# Fitting a minibinder to a putative quinol monooxygenase

A glutamate juts from a largely hydrophobic helix of our target, a putative quinol monooxygenase from Alteromonadaceae. Facing it is a helical minibinder of 87 residues. Every structure and verdict here comes from computation, not from measured affinities.

Target: GRSDAFTRGGFAIMPHATAPLSLMLYVVEKEVSLKKIILSGYIDVPNDQIKLVKSALPKHIELTQQENGCLTFKVTQRTNEPNIFDVYEEFVDKEAFEKHQKRVSNSDWGIASKNALRHYVITEV

Starting binder: QQNLPNMSLEEREEEIRQLEESAKKLAKSERQRKNAAFFSGFMRMTLEELREEERRGGRNRHYMQELRSFFNQAMMLYQQLLMAFAQ

Predicted starting complex, target first:
Amino acid sequence: GRSDAFTRGGFAIMPHATAPLSLMLYVVEKEVSLKKIILSGYIDVPNDQIKLVKSALPKHIELTQQENGCLTFKVTQRTNEPNIFDVYEEFVDKEAFEKHQKRVSNSDWGIASKNALRHYVITEV
Amino acid sequence: QQNLPNMSLEEREEEIRQLEESAKKLAKSERQRKNAAFFSGFMRMTLEELREEERRGGRNRHYMQELRSFFNQAMMLYQQLLMAFAQ
Repeated sequence: GRSDAFTRGGFAIMPHATAPLSLMLYVVEKEVSLKKIILSGYIDVPNDQIKLVKSALPKHIELTQQENGCLTFKVTQRTNEPNIFDVYEEFVDKEAFEKHQKRVSNSDWGIASKNALRHYVITEV
Repeated sequence: QQNLPNMSLEEREEEIRQLEESAKKLAKSERQRKNAAFFSGFMRMTLEELREEERRGGRNRHYMQELRSFFNQAMMLYQQLLMAFAQ
């Protein structure tokens, strides 16, 4: 069986190479099967907190774009509705998204936006 | 295997380097970087074994063919991994 090749003195004496190739194939198949996480929507910021939220936004974007697994991160204040910030996020997988949410909850952005009403749709694609 | 070109050891090393450079550009997460490094490790171990067998004079022709076949298939799987990173 496969385990025989790995336990009989290493790679050089494997009579059948399917065990390591099978593992590599599994990794490829797993990578193809993982679903991206997309968050889309907006937040509604109390009028007296818009300035605070807006001032925290550039650092929030910078930190999020540096996170492992962040594919896209856009937050844009609406011109005609300054209390509304449109949000679009893509993460490579659920783990990356959850790590992002955990970091944000105690971040400067998380504190600044704690009273914002969130209107999101989260999908897996 | 019979459909792939016969590659020298130097050409095989260059393929690994190109795959590694592509992985560096395409990986977006720690998971993806770790998986690419794992593939690189397998291919580099195989290349080193091929070098050892050539130093021994290539006497075990069946084993040499098995190593080449493994290397070629691993290269194709690494390419597939990178395509998955890019989607």

That glutamate is the target's Glu31. The binder's second and third helices lie against the target helix that carries it, and the binder's own Arg31 forms salt bridges with target Glu31 and Asp93. Each candidate is compared with the parent, the best design so far.

## p.Glu66Met + p.Phe70Trp + p.Gln73Tyr + p.Leu81Gln

How do these third-helix substitutions alter the interaction? It is predicted to be greatly diminished, with no reliable pose. In the parent, Phe70 and Gln73 rest on target Leu21, Leu81 lies on target Val28 and Glu31, and Glu66 grazes target Met14. Larger rings may crowd the helix, and glutamine may suit a valine poorly, but we cannot separate the causes.

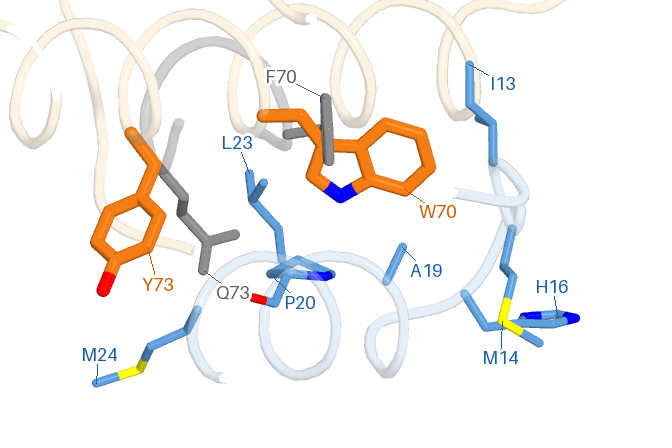
Binder p.Phe70Trp and p.Gln73Tyr near target Pro20, Leu23 and Met24, with old side chains gray, new ones orange and target residues blue. Dashes in these pictures mark polar contacts in a single prediction; the text goes by what most predictions agree on, which may be fewer bonds.

## p.Tyr63Pro + p.Gln87Tyr

If the binder carried these, would it bind more strongly? No, predicted binding stays about the same. Proline gives up position 63's faint contact with target Ile13, while the terminal Tyr87 gains a backbone hydrogen bond to target Lys36. Both positions seem peripheral, and the parent stays.

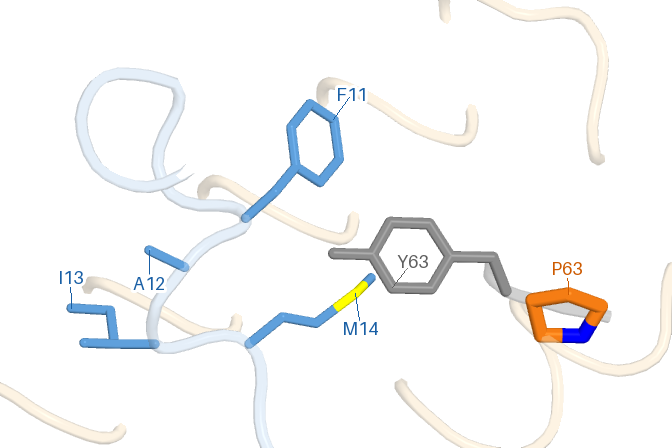
Binder p.Tyr63Pro beside target Phe11, Ala12, Ile13 and Met14.

## p.Glu30Val + p.Arg31Glu + p.Tyr63Phe + p.Phe85Tyr

Is this set bad news for binding? Yes, the predicted binding is weaker. Reversing the charge at binder position 31 removes both salt bridges, and Val30 loses a light contact with target Asn68. The pose shifts, breaking hydrogen bonds from binder Lys28 and Arg33 to target Gly69 and Asn68. Phe63 settles on target Met14, and Tyr85 still lies on target Glu31. Placing an acid near two target acids is the likeliest fault.

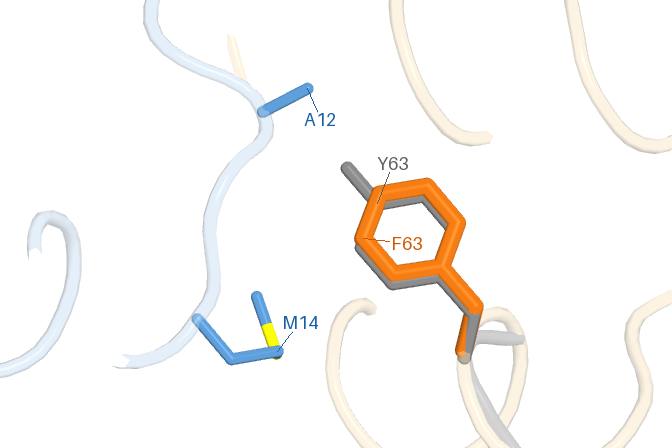
Binder p.Tyr63Phe near target Ala12 and Met14, with the old binder laid onto the new pose.

## p.Glu66Arg

Would this charge reversal make binding worse or better? Neither, according to the prediction. The third-helix side chain trades a glancing contact with target Met14 for one with target Pro15. With no charged partner engaged, its sign apparently matters little, and we keep the parent.

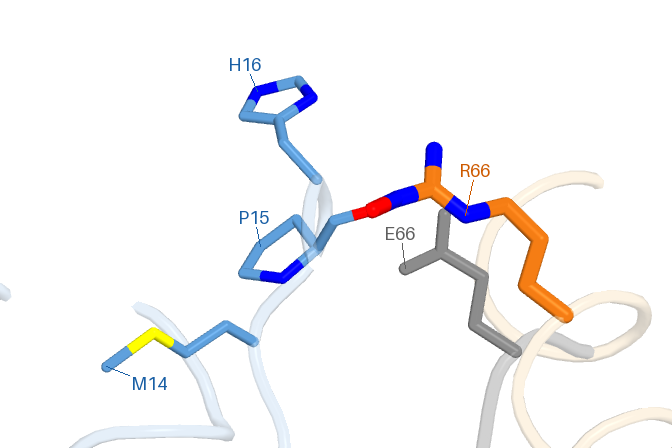
Binder p.Glu66Arg beside target Met14, Pro15 and His16.

## p.Phe39Tyr + p.Phe85Leu

Would this pair make the binder better? Probably not; it looks far worse, and no trustworthy pose emerges. The parent's Phe39, on the second helix, nestles among target Met24, Val27 and Val28, where a hydroxyl might find neither room nor partner. Leucine also removes the ring that covers target Glu31, so either substitution could be responsible.

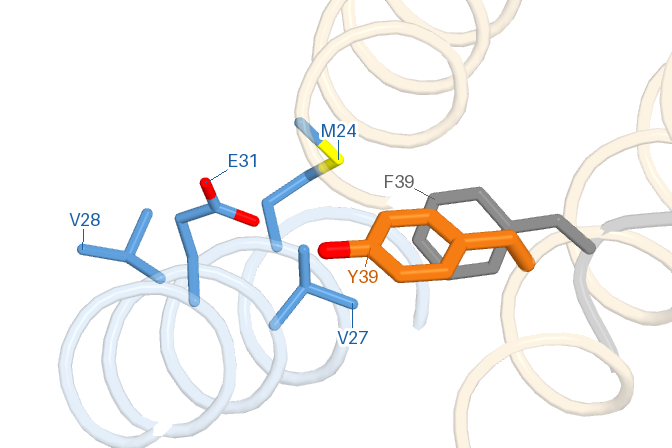
Binder p.Phe39Tyr among target Met24, Val27, Val28 and Glu31.

## p.Tyr63Leu + p.Ala74Ile

Do these substitutions impair binding? No, predicted binding is left intact. Leu63 makes no lasting contact, and Ile74 sits on target Met24 as the alanine does. Binder Glu66 and Ala84 pick up packing on target His16 and Val32, without evident benefit. The parent stands.

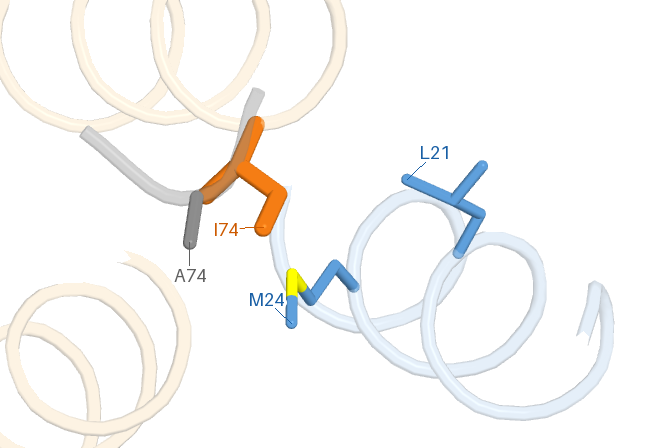
Binder p.Ala74Ile next to target Leu21 and Met24.

## p.Arg17Glu + p.Phe85Tyr

What does this pair do to the interaction? The predicted interaction is enhanced, and this candidate becomes the parent. Tyr85 keeps its ring against target Glu31 and adds a hydrogen bond to it. Binder Asn35 now bonds to that glutamate too, while binder Gln32 leaves it for target Val92. Position 17, on the first helix, has no steady contact before or after, so the hydroxyl is the more plausible cause, though it is not tested alone.

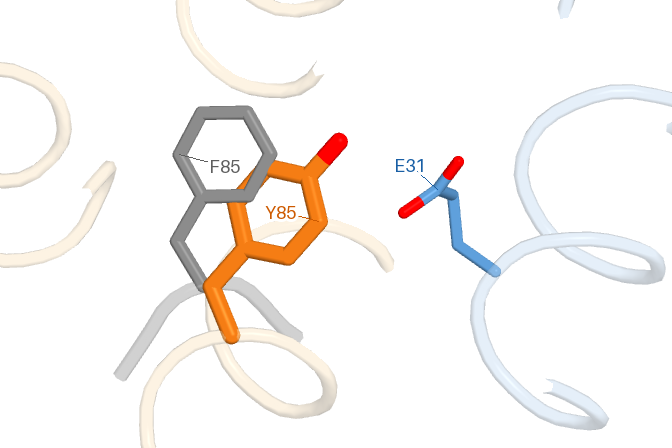
Binder p.Phe85Tyr beside target Glu31.

## p.Ser29Arg

With arginine in the loop before the second helix, would binding get stronger? No, it is expected to weaken. Serine only skims target Asn68, Gly69 and Val92. Arginine presses on Val92, but neighbouring binder Lys28 loses its backbone hydrogen bond to target Gly69 and its packing on target Leu71. Binder Gln32 also leaves Val92. The bulk seems to pry the loop away.

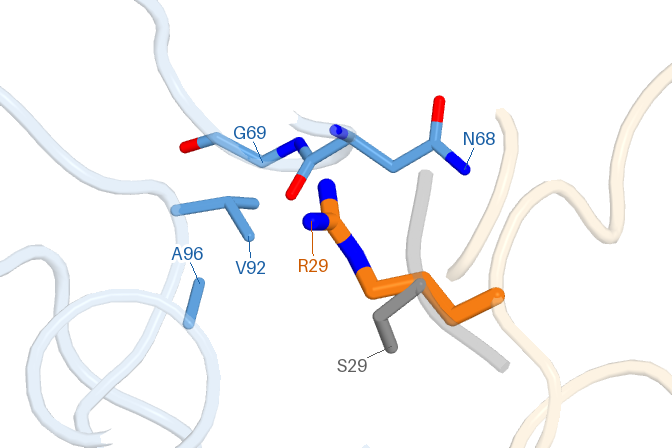
Binder p.Ser29Arg near target Asn68, Gly69, Val92 and Ala96.

## p.Leu81Met

Is methionine here bad news? It is predicted to be neither good nor bad. Leucine sits against target Val28 and Glu31, whereas methionine only brushes those residues and Val27. A flexible hydrophobic chain seems an adequate stand-in, but leucine stays.

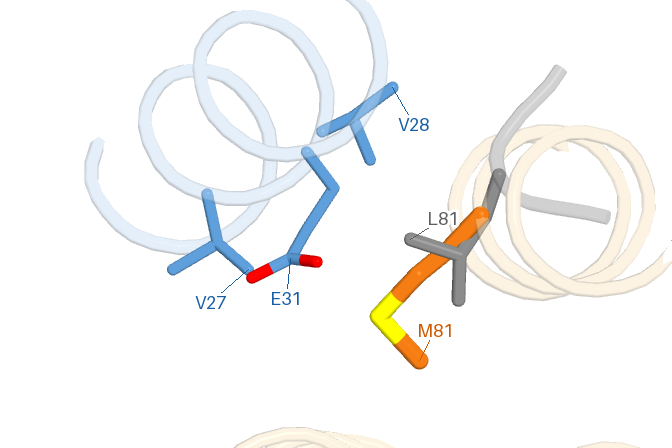
Binder p.Leu81Met facing target Val27, Val28 and Glu31.

## p.Arg31Asn + p.Phe39Ile

Would these two leave the binder worse off or better? Far worse in the prediction, which settles on no dependable pose. Asparagine is short and neutral, unable to form arginine's salt bridges. Branched isoleucine probably cannot cover target Met24, Val27 and Val28 as the flat ring does. Either loss might suffice.

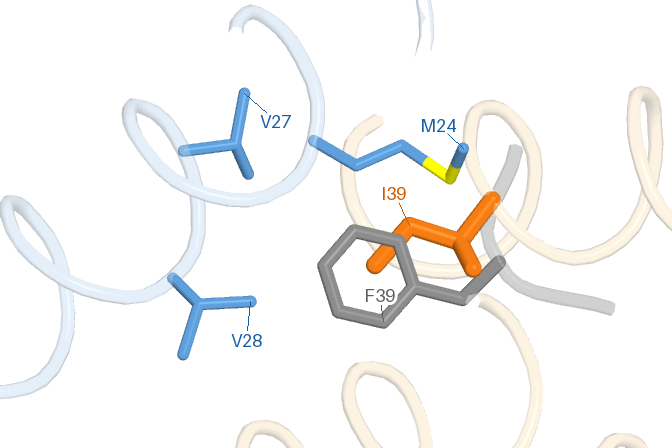
Binder p.Phe39Ile by target Met24, Val27 and Val28.

## p.Glu30Gly + p.Arg31Lys

Would glycine and lysine improve the binder? Probably not; the computed result is much worse. Lys31 keeps the positive charge yet finds no steady partner, and Gly30 loses the slight touch on target Asn68. Arginine's broad guanidinium group may be needed to span target Glu31 and Asp93, although glycine could also loosen the start of the helix.

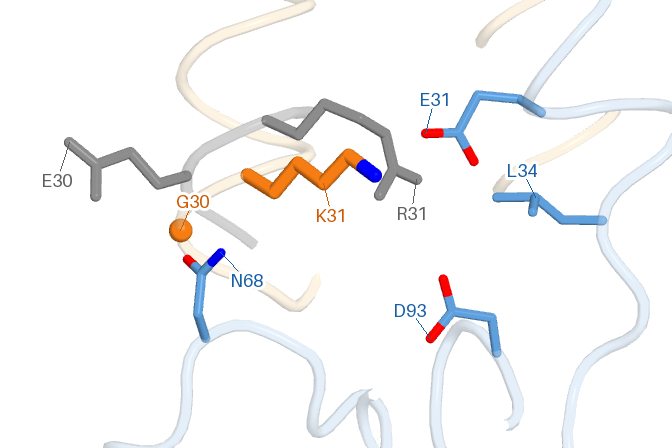
Binder p.Arg31Lys and p.Glu30Gly near target Glu31, Leu34, Asn68 and Asp93.

## p.Arg31Lys + p.Phe42Leu

Does this combination impair binding? Yes, predicted binding is severely impaired. Lysine again misses arginine's partners, pairing instead with target Glu95 and approaching the like charge of target Lys30. On the same helix, Phe42 covers target Ala17, Pro20, Leu21 and Met24, while leucine reaches only Met24. Both the salt bridges and the hydrophobic cover suffer, so the blame may be shared.

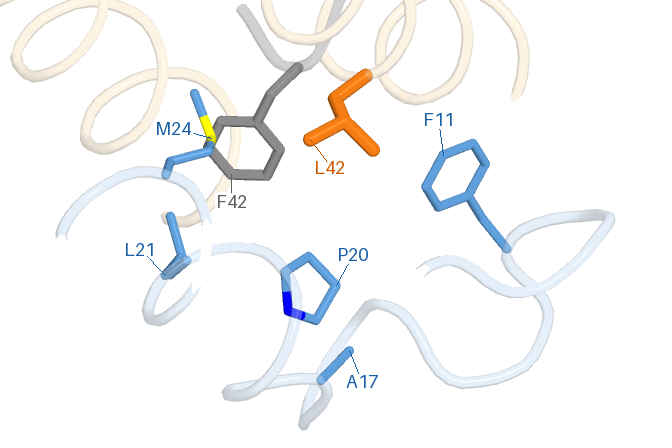
Binder p.Phe42Leu against target Ala17, Pro20, Leu21 and Met24.

## p.Phe70Glu

How does swapping this ring for an acid alter the interaction? The modelled interaction is essentially unaltered. Glutamate still lies against target Ala17 and Leu21, though it lets go of Thr18. Perhaps its methylenes do the packing while its charge stays in water. The parent keeps phenylalanine.

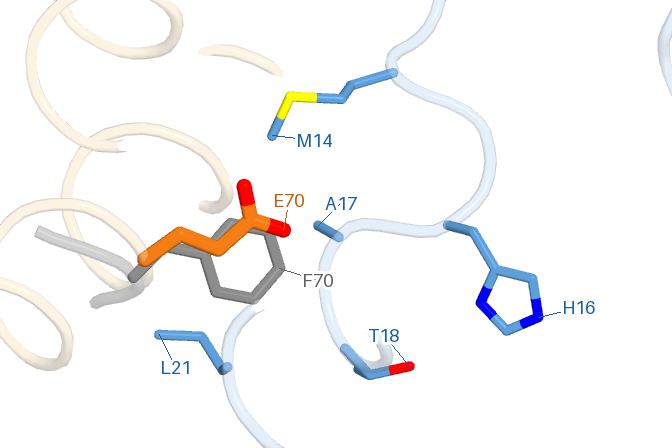
Binder p.Phe70Glu near target Ala17, Thr18 and Leu21.

## p.Glu17Arg + p.Glu30Asp + p.Gln32Arg + p.Arg51Glu

If the binder carried all four, would binding get stronger? Yes, it is predicted to, and all four pass into the new parent. Asp30 packs against target Asn68 and makes a backbone hydrogen bond with it, where glutamate scarcely made contact; binder Arg33 gives up its own bond there. Arg32 rests on target Val92, as glutamine did. Positions 17, now restored to arginine, and 51 have no steady contacts. A closer fit to the target's loop may explain the gain, but no single substitution earns the credit.

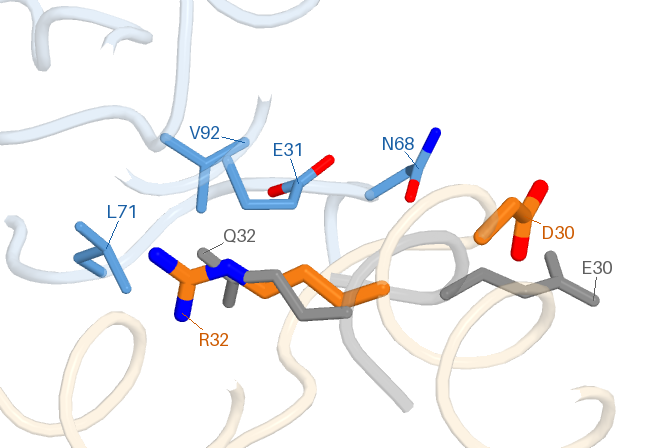
Binder p.Gln32Arg and p.Glu30Asp near target Glu31, Asn68, Leu71 and Val92.

## p.Ala84Asn

Is a polar residue late in the third helix bad news? No, the prediction makes it good news, and Asn84 joins the parent. Alanine hardly reaches target Val32, whereas asparagine packs against it, and binder Gln87 gains a backbone hydrogen bond to target Lys36. Similar contacts appeared separately in earlier candidates without benefit, so they may be only part of the explanation.

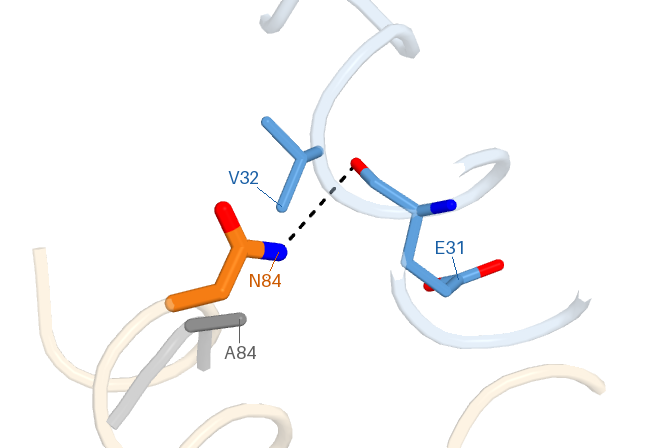
Binder p.Ala84Asn beside target Glu31 and Val32.

## p.Asp30Gln + p.Glu53Met

Would these second-helix substitutions make binding worse or better? Worse, by prediction, so the parent stays. Gln30 keeps the backbone hydrogen bond to target Asn68 but loses the packing, even as binder Arg33 regains its bond there. Position 53 has no steady contact either way. Short aspartate may fit the loop better than longer side chains, though methionine could contribute indirectly.

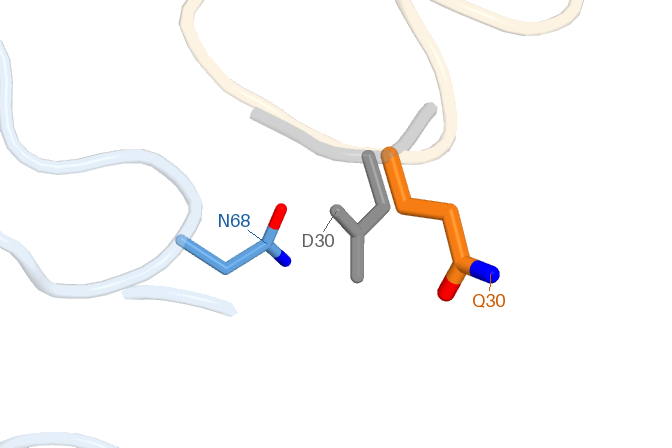
Binder p.Asp30Gln beside target Asn68.

## What this target asks of a binder

The best design carries p.Glu30Asp + p.Gln32Arg + p.Arg51Glu + p.Ala84Asn + p.Phe85Tyr. It has a confidently modelled interface and is predicted to bind far better than the starting binder.

Final binder: QQNLPNMSLEEREEEIRQLEESAKKLAKSDRRRKNAAFFSGFMRMTLEELEEEERRGGRNRHYMQELRSFFNQAMMLYQQLLMNYAQ

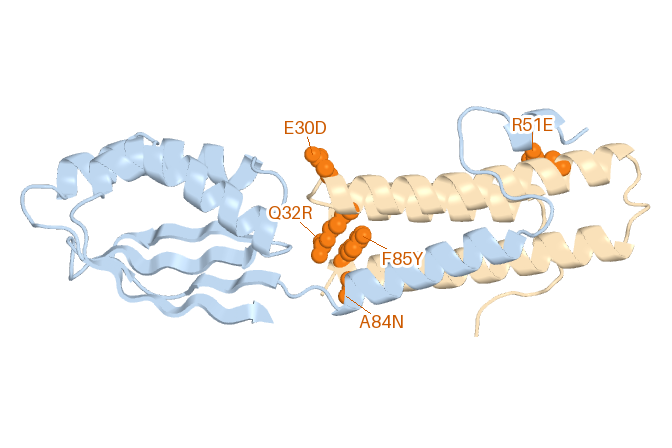
The whole final complex, with the target pale blue, the binder pale orange and side chains that differ from the start as orange spheres.

The predictions favor a hydrophobic face against the target helix from Pro20 to Val28, built from binder Phe38, Phe39, Phe42, Leu77 and Leu81. Around target Glu31 they favor polar partners: binder Arg31, which also bridges to target Asp93, and hydrogen bonds from binder Asn35 and Tyr85. At the edges, they favor a small residue at binder position 29, Asp30 against target Asn68, and Asn84 against target Val32. Binder positions 63, 66, 70 and 74 appear more forgiving.

They argue against bulk at position 29 and against replacing Arg31, even with lysine, or Phe39 or Phe42. Those three residues change only alongside others, so their individual importance remains an inference, but every candidate that replaces one is predicted to bind worse.